Scientist: The target is the ribonuclease VapC from Planctomycetota: MTRRYLLDSGPASDFLFKRKGVDQRVERIKRAGAKIGICIPVLGEILGGLEASASRVASLALARRYLGKLVCWPYDRAAAQEYGRIFAELKKRGRIIQQIDTQIAAIALTLGDCTVVSYDGGLAGVPGLTVENWS

The starting binder is a nanobody, numbered sequentially: QVQLVQSGGGLVQAGGSLRLSCAASVRIESIPIMGWYRQAPGKQRELVADILDDGETVYADSGKGRFTISRDNAKNTVYLQMNRLKPEDTAVYYCHAPDSRGWFSNAWGQGTQVTVSS

Structure prediction before any mutation:
């Protein structure tokens, strides 16, 4: 059983807006003793969407209430070093992916024993990365 | 995908009241934010009120004190009670919820005309 789950922006949004049972699954994972959360780059994407949304004030209030239930992992020097290794490897294979996805992968690999939850198939190609799709 | 069906609206004299209704295609307990927006001719769509799943409300200044948003889970419906209506409240009113497809996506009702005569 993986000890850490790192939510990509899609699943994190579903957690926040109570979609696809993600909120219930988060609670089950926490009860099982695993850590589950987002990372700083994902937080930036979420907040950007909420600031731009029609329901800005209400959406930010929702975020304050529910994002505190998640771990938020940093993008630090170790993650940046891992980012460089991942970027170079993907470039060699002709499989460059979006910067934020590479940052998510780098954070997950830096943490170790970490499953990334994502609806995007592109992360599955990162060597050593475990990915689940909860859709 | 959440679908929102509106009812209510129409023509009313200044000082009168209207109640707008919005029924959702899913249980509204599963929709963390629902709200009402309006658009007058030649103007941009603007917030009227939002309500969160715990009952917390957000009101635009223009209707504050006159308008009340509420949720009725048994009827699967969100309401906007509009009292002491003014001609400047004349607009098409839209029910709104964040759509299930993402944080930039929105579900909108079909719109209902509210016309306030002086």
């Amino acid at each position: 059983m993986t000890r850490r789950y790192l939510l990509d922006s899609g699943p994190a949004s579903d957690f926040l807006f109570k979609r696809k049972g993600v909120d219930q699954r988060v609670e089950r994972i926490k009860r099982a003793g695993a850590k589950i959360g987002i990372c700083i780059p994902v937080l930036g994407e979420i907040l950007g969407g909420l600031e731009a949304s029609a329901s800005r004030v209400a959406s930010l209030a929702l975020a304050r209430r529910y994002l505190g239930k998640l771990v938020c992992w940093p993008y630090d020097r170790a993650a940046a070093q891992e980012y460089g290794r991942i970027f170079a490897e993907l470039k060699k294979r002709g499989r460059i992916i979006q910067q934020i996805d590479t940052q998510i992968a780098a954070i997950a690999l830096t943490l170790g024993d970490c499953t990334v939850v994502s609806y995007d198939g592109g992360l599955a190609g990162v060597p050593g990365l475990t990915v689940e799709n909860w859709s | 995908q959440v679908q929102l069906v509106q009812s209510g609206g129409g023509l009313v004299q200044a000082g009168g009241s209207l109640r707008l209704s919005c029924a959702a295609s899913v249980r509204i307990e599963s929709i963390p934010i629902m709200g009402w927006y309006r658009q007058a001719p030649g103007k941009q769509r603007e917030l009227v009120a939002d309500i969160l799943d715990d009952g917390e409300t957000v009101y635009a200044d223009s209707g504050k004190g006159r308008f009340t948003i509420s949720r009725d889970n048994a009827k699967n419906t969100v309401y906007l009670q509009m009292n002491r209506l003014k001609p400047e409240d004349t607009a098409v009113y839209y029910c709104h919820a964040p759509d299930s497809r993402g944080w930039f996506s929105n579900a909108w009702g079909q719109g209902t005309q509210v016309t306030v005569s002086s």

Where does it sit?

Colleague: On a mostly helical surface, including target F17, I46, A58 and L62, edged by basic K18, R19 and R65. Structures and outcomes here are all computed, not measured. Each step is compared with the parent, the best design so far.

Scientist: Binder D50, in CDR2, rests against target A58. Is D50->W predicted to bind better?

Colleague: No, far worse, with no reliable pose. The indole is probably too large so close to the helix.

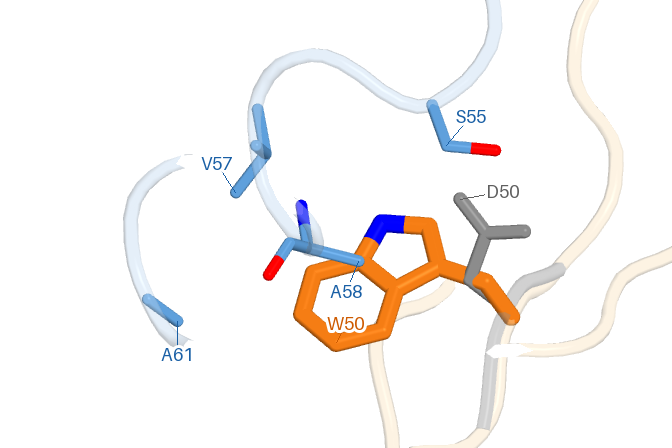
D50->W on the parent's pose near target S55 and A58, with the old side chain gray, the new orange and target residues blue. Only one of the repeated predictions is pictured each time, with dashes for its possible hydrogen bonds; the text follows the consensus of the predictions, so the two can differ.

Scientist: Next come E56->M, V58->L and H96->Y. Binder E56 salt-bridges target R65, binder V58 touches target V57 and A58, and H96 hydrogen-bonds to target S55. Where does the variant land?

Colleague: Far below the parent, with no dependable pose. Methionine cannot keep the salt bridge, but any of these substitutions could be responsible.

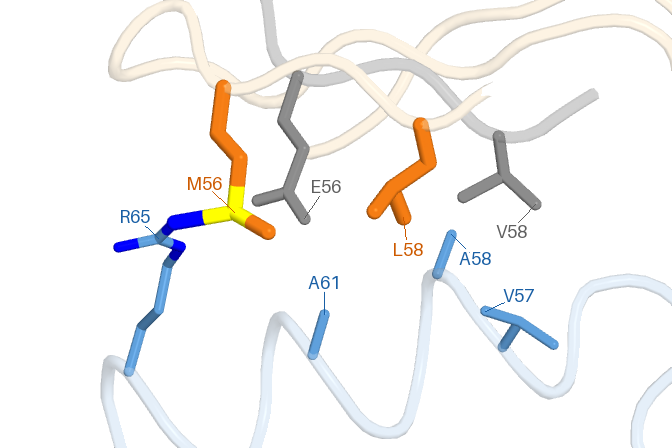
V58->L and E56->M near target V57, A58 and R65.

Scientist: Do P32->W, G102->Q and W103->Q leave predicted affinity intact? In CDR1, P32 meets target F17 and L62. In CDR3, G102 grazes target R19, and W103 lies against target S13, I46 and G49.

Colleague: No, it drops sharply, and the pose is uncertain. Losing the broad indole surface may contribute, though nothing is isolated.

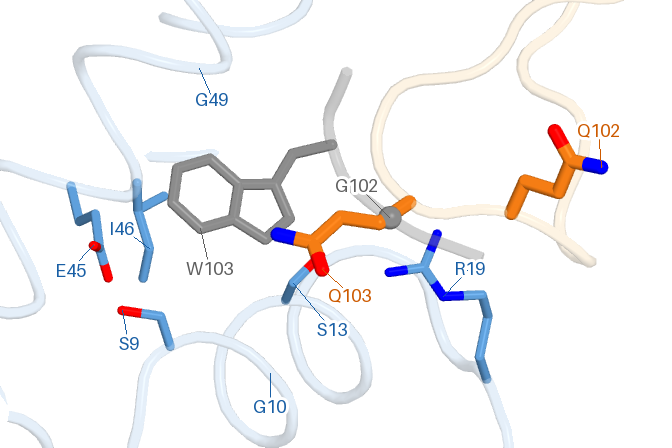
W103->Q and G102->Q near target S13, R19 and I46.

Scientist: What is your verdict on P32->E and W103->V with D53->N? Binder D53 salt-bridges target K18 and hydrogen-bonds to target Y66.

Colleague: A predicted hindrance, again without a trustworthy pose. Asparagine lacks the charge and valine the reach, so blame could be shared.

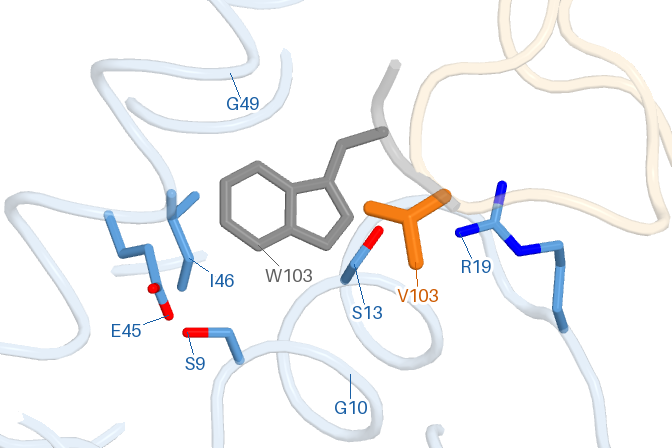
W103->V near target S13, I46 and G49.

Scientist: Binder F104, in CDR3, touches target G49 and A52. With F104->H, do we lose predicted affinity?

Colleague: No, we gain it, and this becomes the parent. H104 holds no stable contact with the target, so the contacts don't explain the gain.

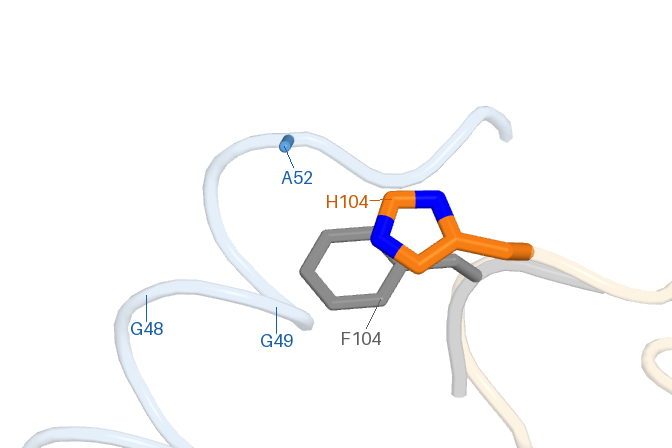
F104->H near target G49 and A52.

Scientist: Are D53->F, D99->K and R101->D predicted to make a better binder? D53 holds target K18 and Y66, D99's backbone bonds to target R19, and R101 brushes target S13 and R19.

Colleague: No, a much worse one, with no settled pose. Removing acids near a basic edge may hurt, but the effects can't be separated.

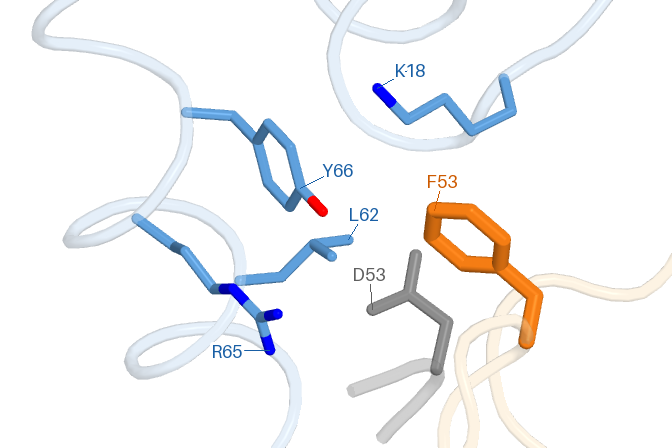
D53->F near target K18, R65 and Y66.

Scientist: Where do D50->L, D99->T and S100->A land us? Binder D50 now hydrogen-bonds to target S55 while touching A58. D99 bonds to target R19, which S100 only skims.

Colleague: Far below the parent, with no credible pose. Leucine cannot make that bond to target S55, which is one possible cause.

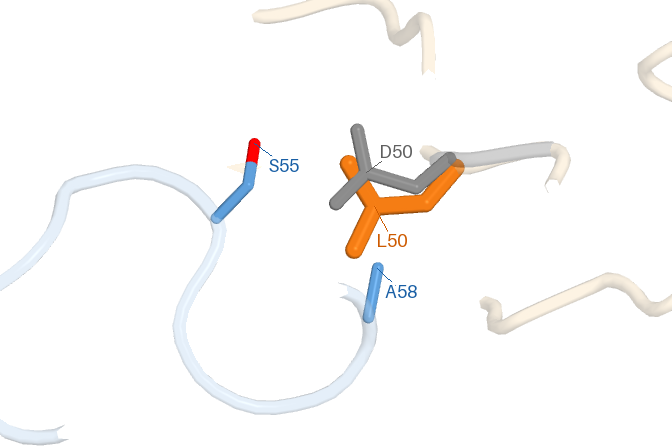
D50->L on the parent's pose near target S55 and A58.

Scientist: Do D50->Y, L52->Y and E56->I preserve predicted affinity? The old residues meet target S55 and A58, target A58 and A61, and target R65, respectively.

Colleague: No, it falls steeply, and no firm pose emerges. The tyrosines may crowd the helix, and isoleucine cannot pair with arginine.

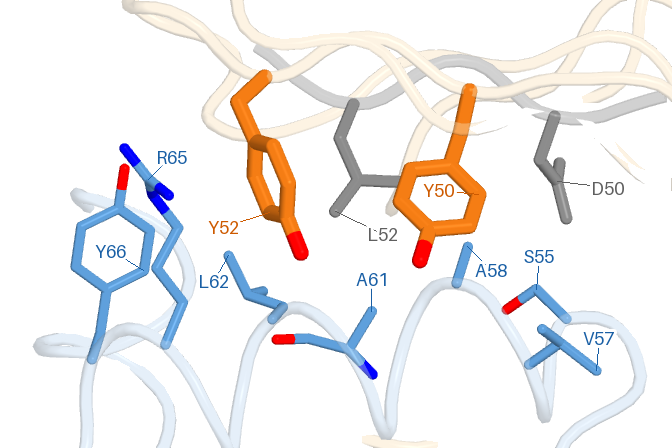
L52->Y and D50->Y near target S55, A58 and A61.

Scientist: How do you judge S30->D, S100->D and N106->F? Binder S30 grazes target F17 and K18, S100 grazes target R19, and N106 has no lasting contact.

Colleague: A predicted help, and all are carried forward. F106 settles against target A54 and S55, and binder H104 now reaches target G49, L50 and S53, although framework Y37 loses a hydrogen bond to target S55. The aspartates make only glancing contact but may suit the nearby positive charge. No single substitution can take the credit.

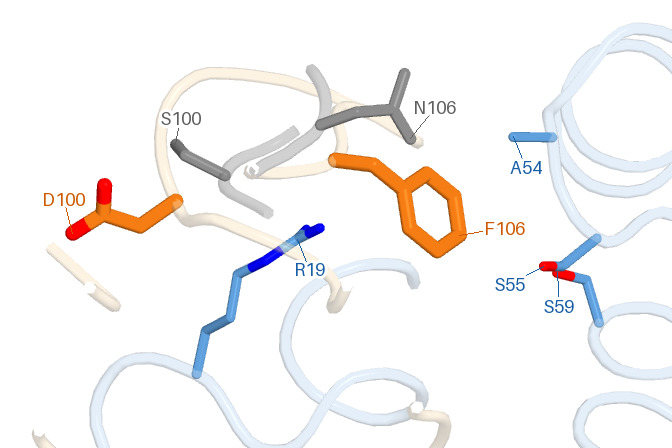
N106->F and S100->D near target R19, A54 and S55.

Scientist: Binder D50 still contacts target S55 and A58. Does D50->H cost predicted affinity?

Colleague: Yes, it falls. H50 leans on target V57 and A58 but loses the S55 hydrogen bond, and binder Y37 loses its bond to that serine's backbone. Given the other replacements, this spot seems to favor a compact hydrogen-bond acceptor.

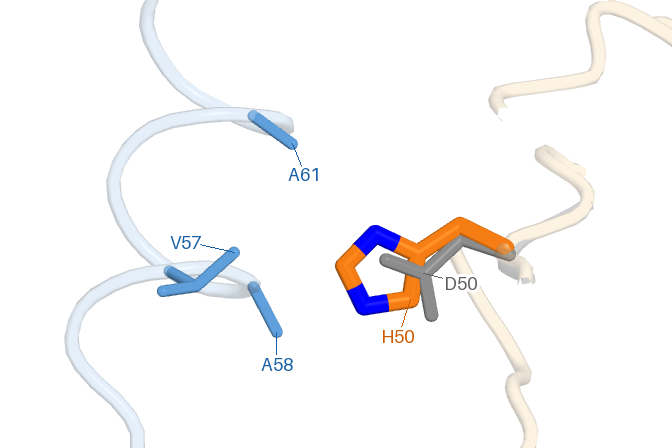
D50->H near target V57 and A58, with the parent laid onto the new pose.

Scientist: Binder W103 now covers target S9, S13, E45 and I46. Is W103->N predicted to bind better?

Colleague: No, far worse. N103 just brushes target S13 and R19, and binder Y37 and D50 lose bonds to target S55. The large ring likely anchors the pose, consistent with the glutamine and valine variants.

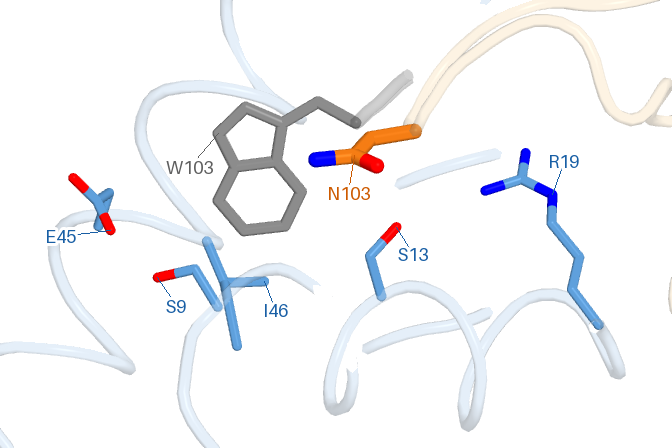
W103->N near target S9, S13, E45 and I46.

Scientist: Binder H104 sits against target G49, L50 and S53. Where does H104->F land?

Colleague: Above the parent in the prediction, and it takes over. F104 nestles among target S13, L16, F17, I46, G49 and L50, a largely nonpolar pocket that should suit phenylalanine. Binder W103 gives up target I46 and gains G10. This undoes the earlier substitution, but the starting F104 lacked most of these contacts, so the intervening changes may have repositioned the loop.

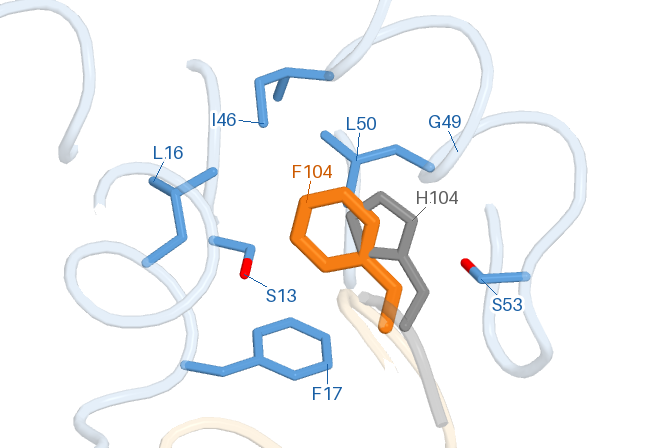
H104->F near target L16, F17, I46 and L50.

Scientist: Binder D99 bonds to target R19 through its backbone. Does D99->Y leave predicted affinity intact?

Colleague: Yes, it is about the same, and the parent stays. Y99 keeps the backbone bond, so the side chain probably matters little.

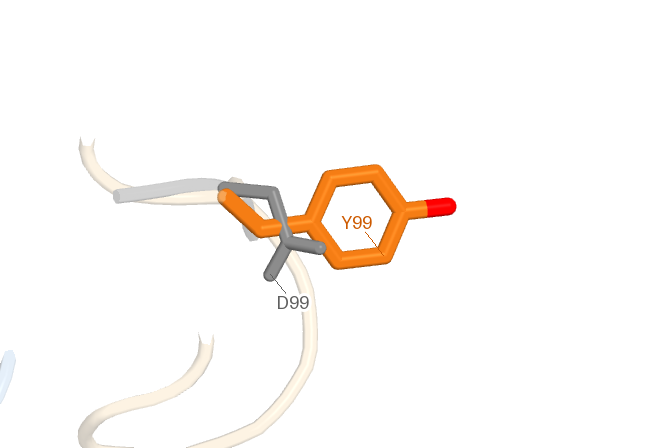
D99->Y, with no target residue close enough to be drawn.

Scientist: Binder F104 fills the pocket around target L16, F17, I46 and L50. Is F104->G a help, a hindrance or neither?

Colleague: A large predicted hindrance. G104 only grazes target S53. Binder W103 shifts onto target F17 and I46, but apparently cannot make up for the missing ring.

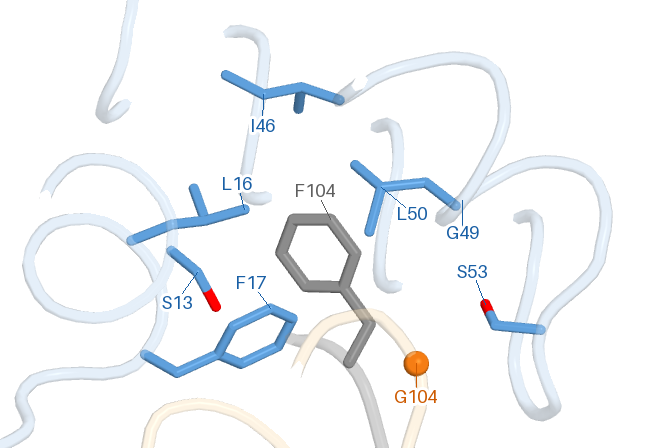
F104->G near target L16, F17, I46 and L50.

Scientist: With H96->F, F104->I and S105->T, do we lose predicted affinity? Binder H96 bonds to target S55, F104 occupies that pocket, and S105 skims target F17.

Colleague: Yes, heavily, and the pose becomes unreliable. Phenylalanine cannot make the hydrogen bond and isoleucine may fit poorly, but neither is tested alone.

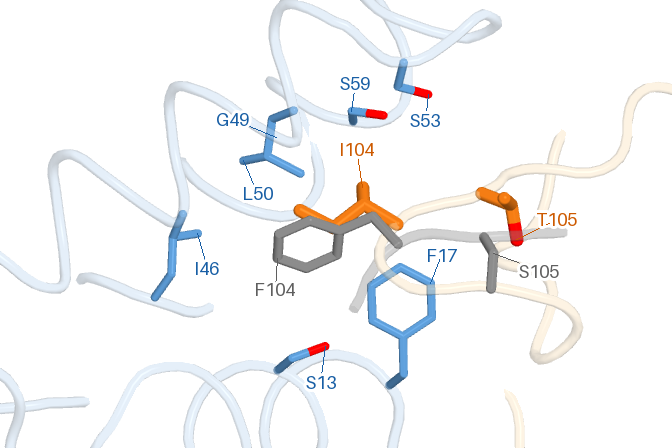
F104->I and S105->T near target F17, I46 and L50.

Scientist: Which design is best overall?

Colleague: The one carrying S30->D, S100->D and N106->F, with F104 restored. It is predicted to bind far better than the start, with a confidently modelled interface: QVQLVQSGGGLVQAGGSLRLSCAASVRIEDIPIMGWYRQAPGKQRELVADILDDGETVYADSGKGRFTISRDNAKNTVYLQMNRLKPEDTAVYYCHAPDDRGWFSFAWGQGTQVTVSS

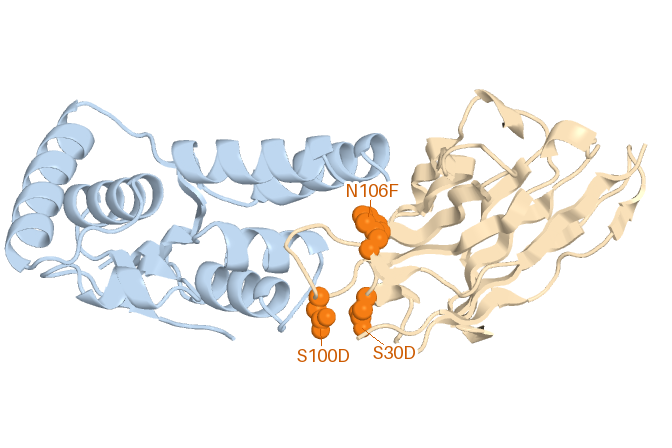
The final complex, with the target pale blue, the binder pale orange and side chains that differ from the start as orange spheres.

Scientist: So what does this target want?

Colleague: The predictions favor aromatic packing from CDR3: W103 across target S9, G10, S13 and E45, and F104 in the pocket by target L16, F17, I46 and L50. F106, against target F17 and A54, belongs to a favorable combination. They also favor a compact acceptor, D50, at target S55, while binder position 99 tolerates tyrosine.

Less directly, they support keeping binder Y37 and H96 bonded to target S55, acidic D53 and D54 facing the target's K18 and R65, and nonpolar P32, I33, L52 and V58 along its helices. They argue against bulky rings at binder position 50 and small side chains at 103 or 104.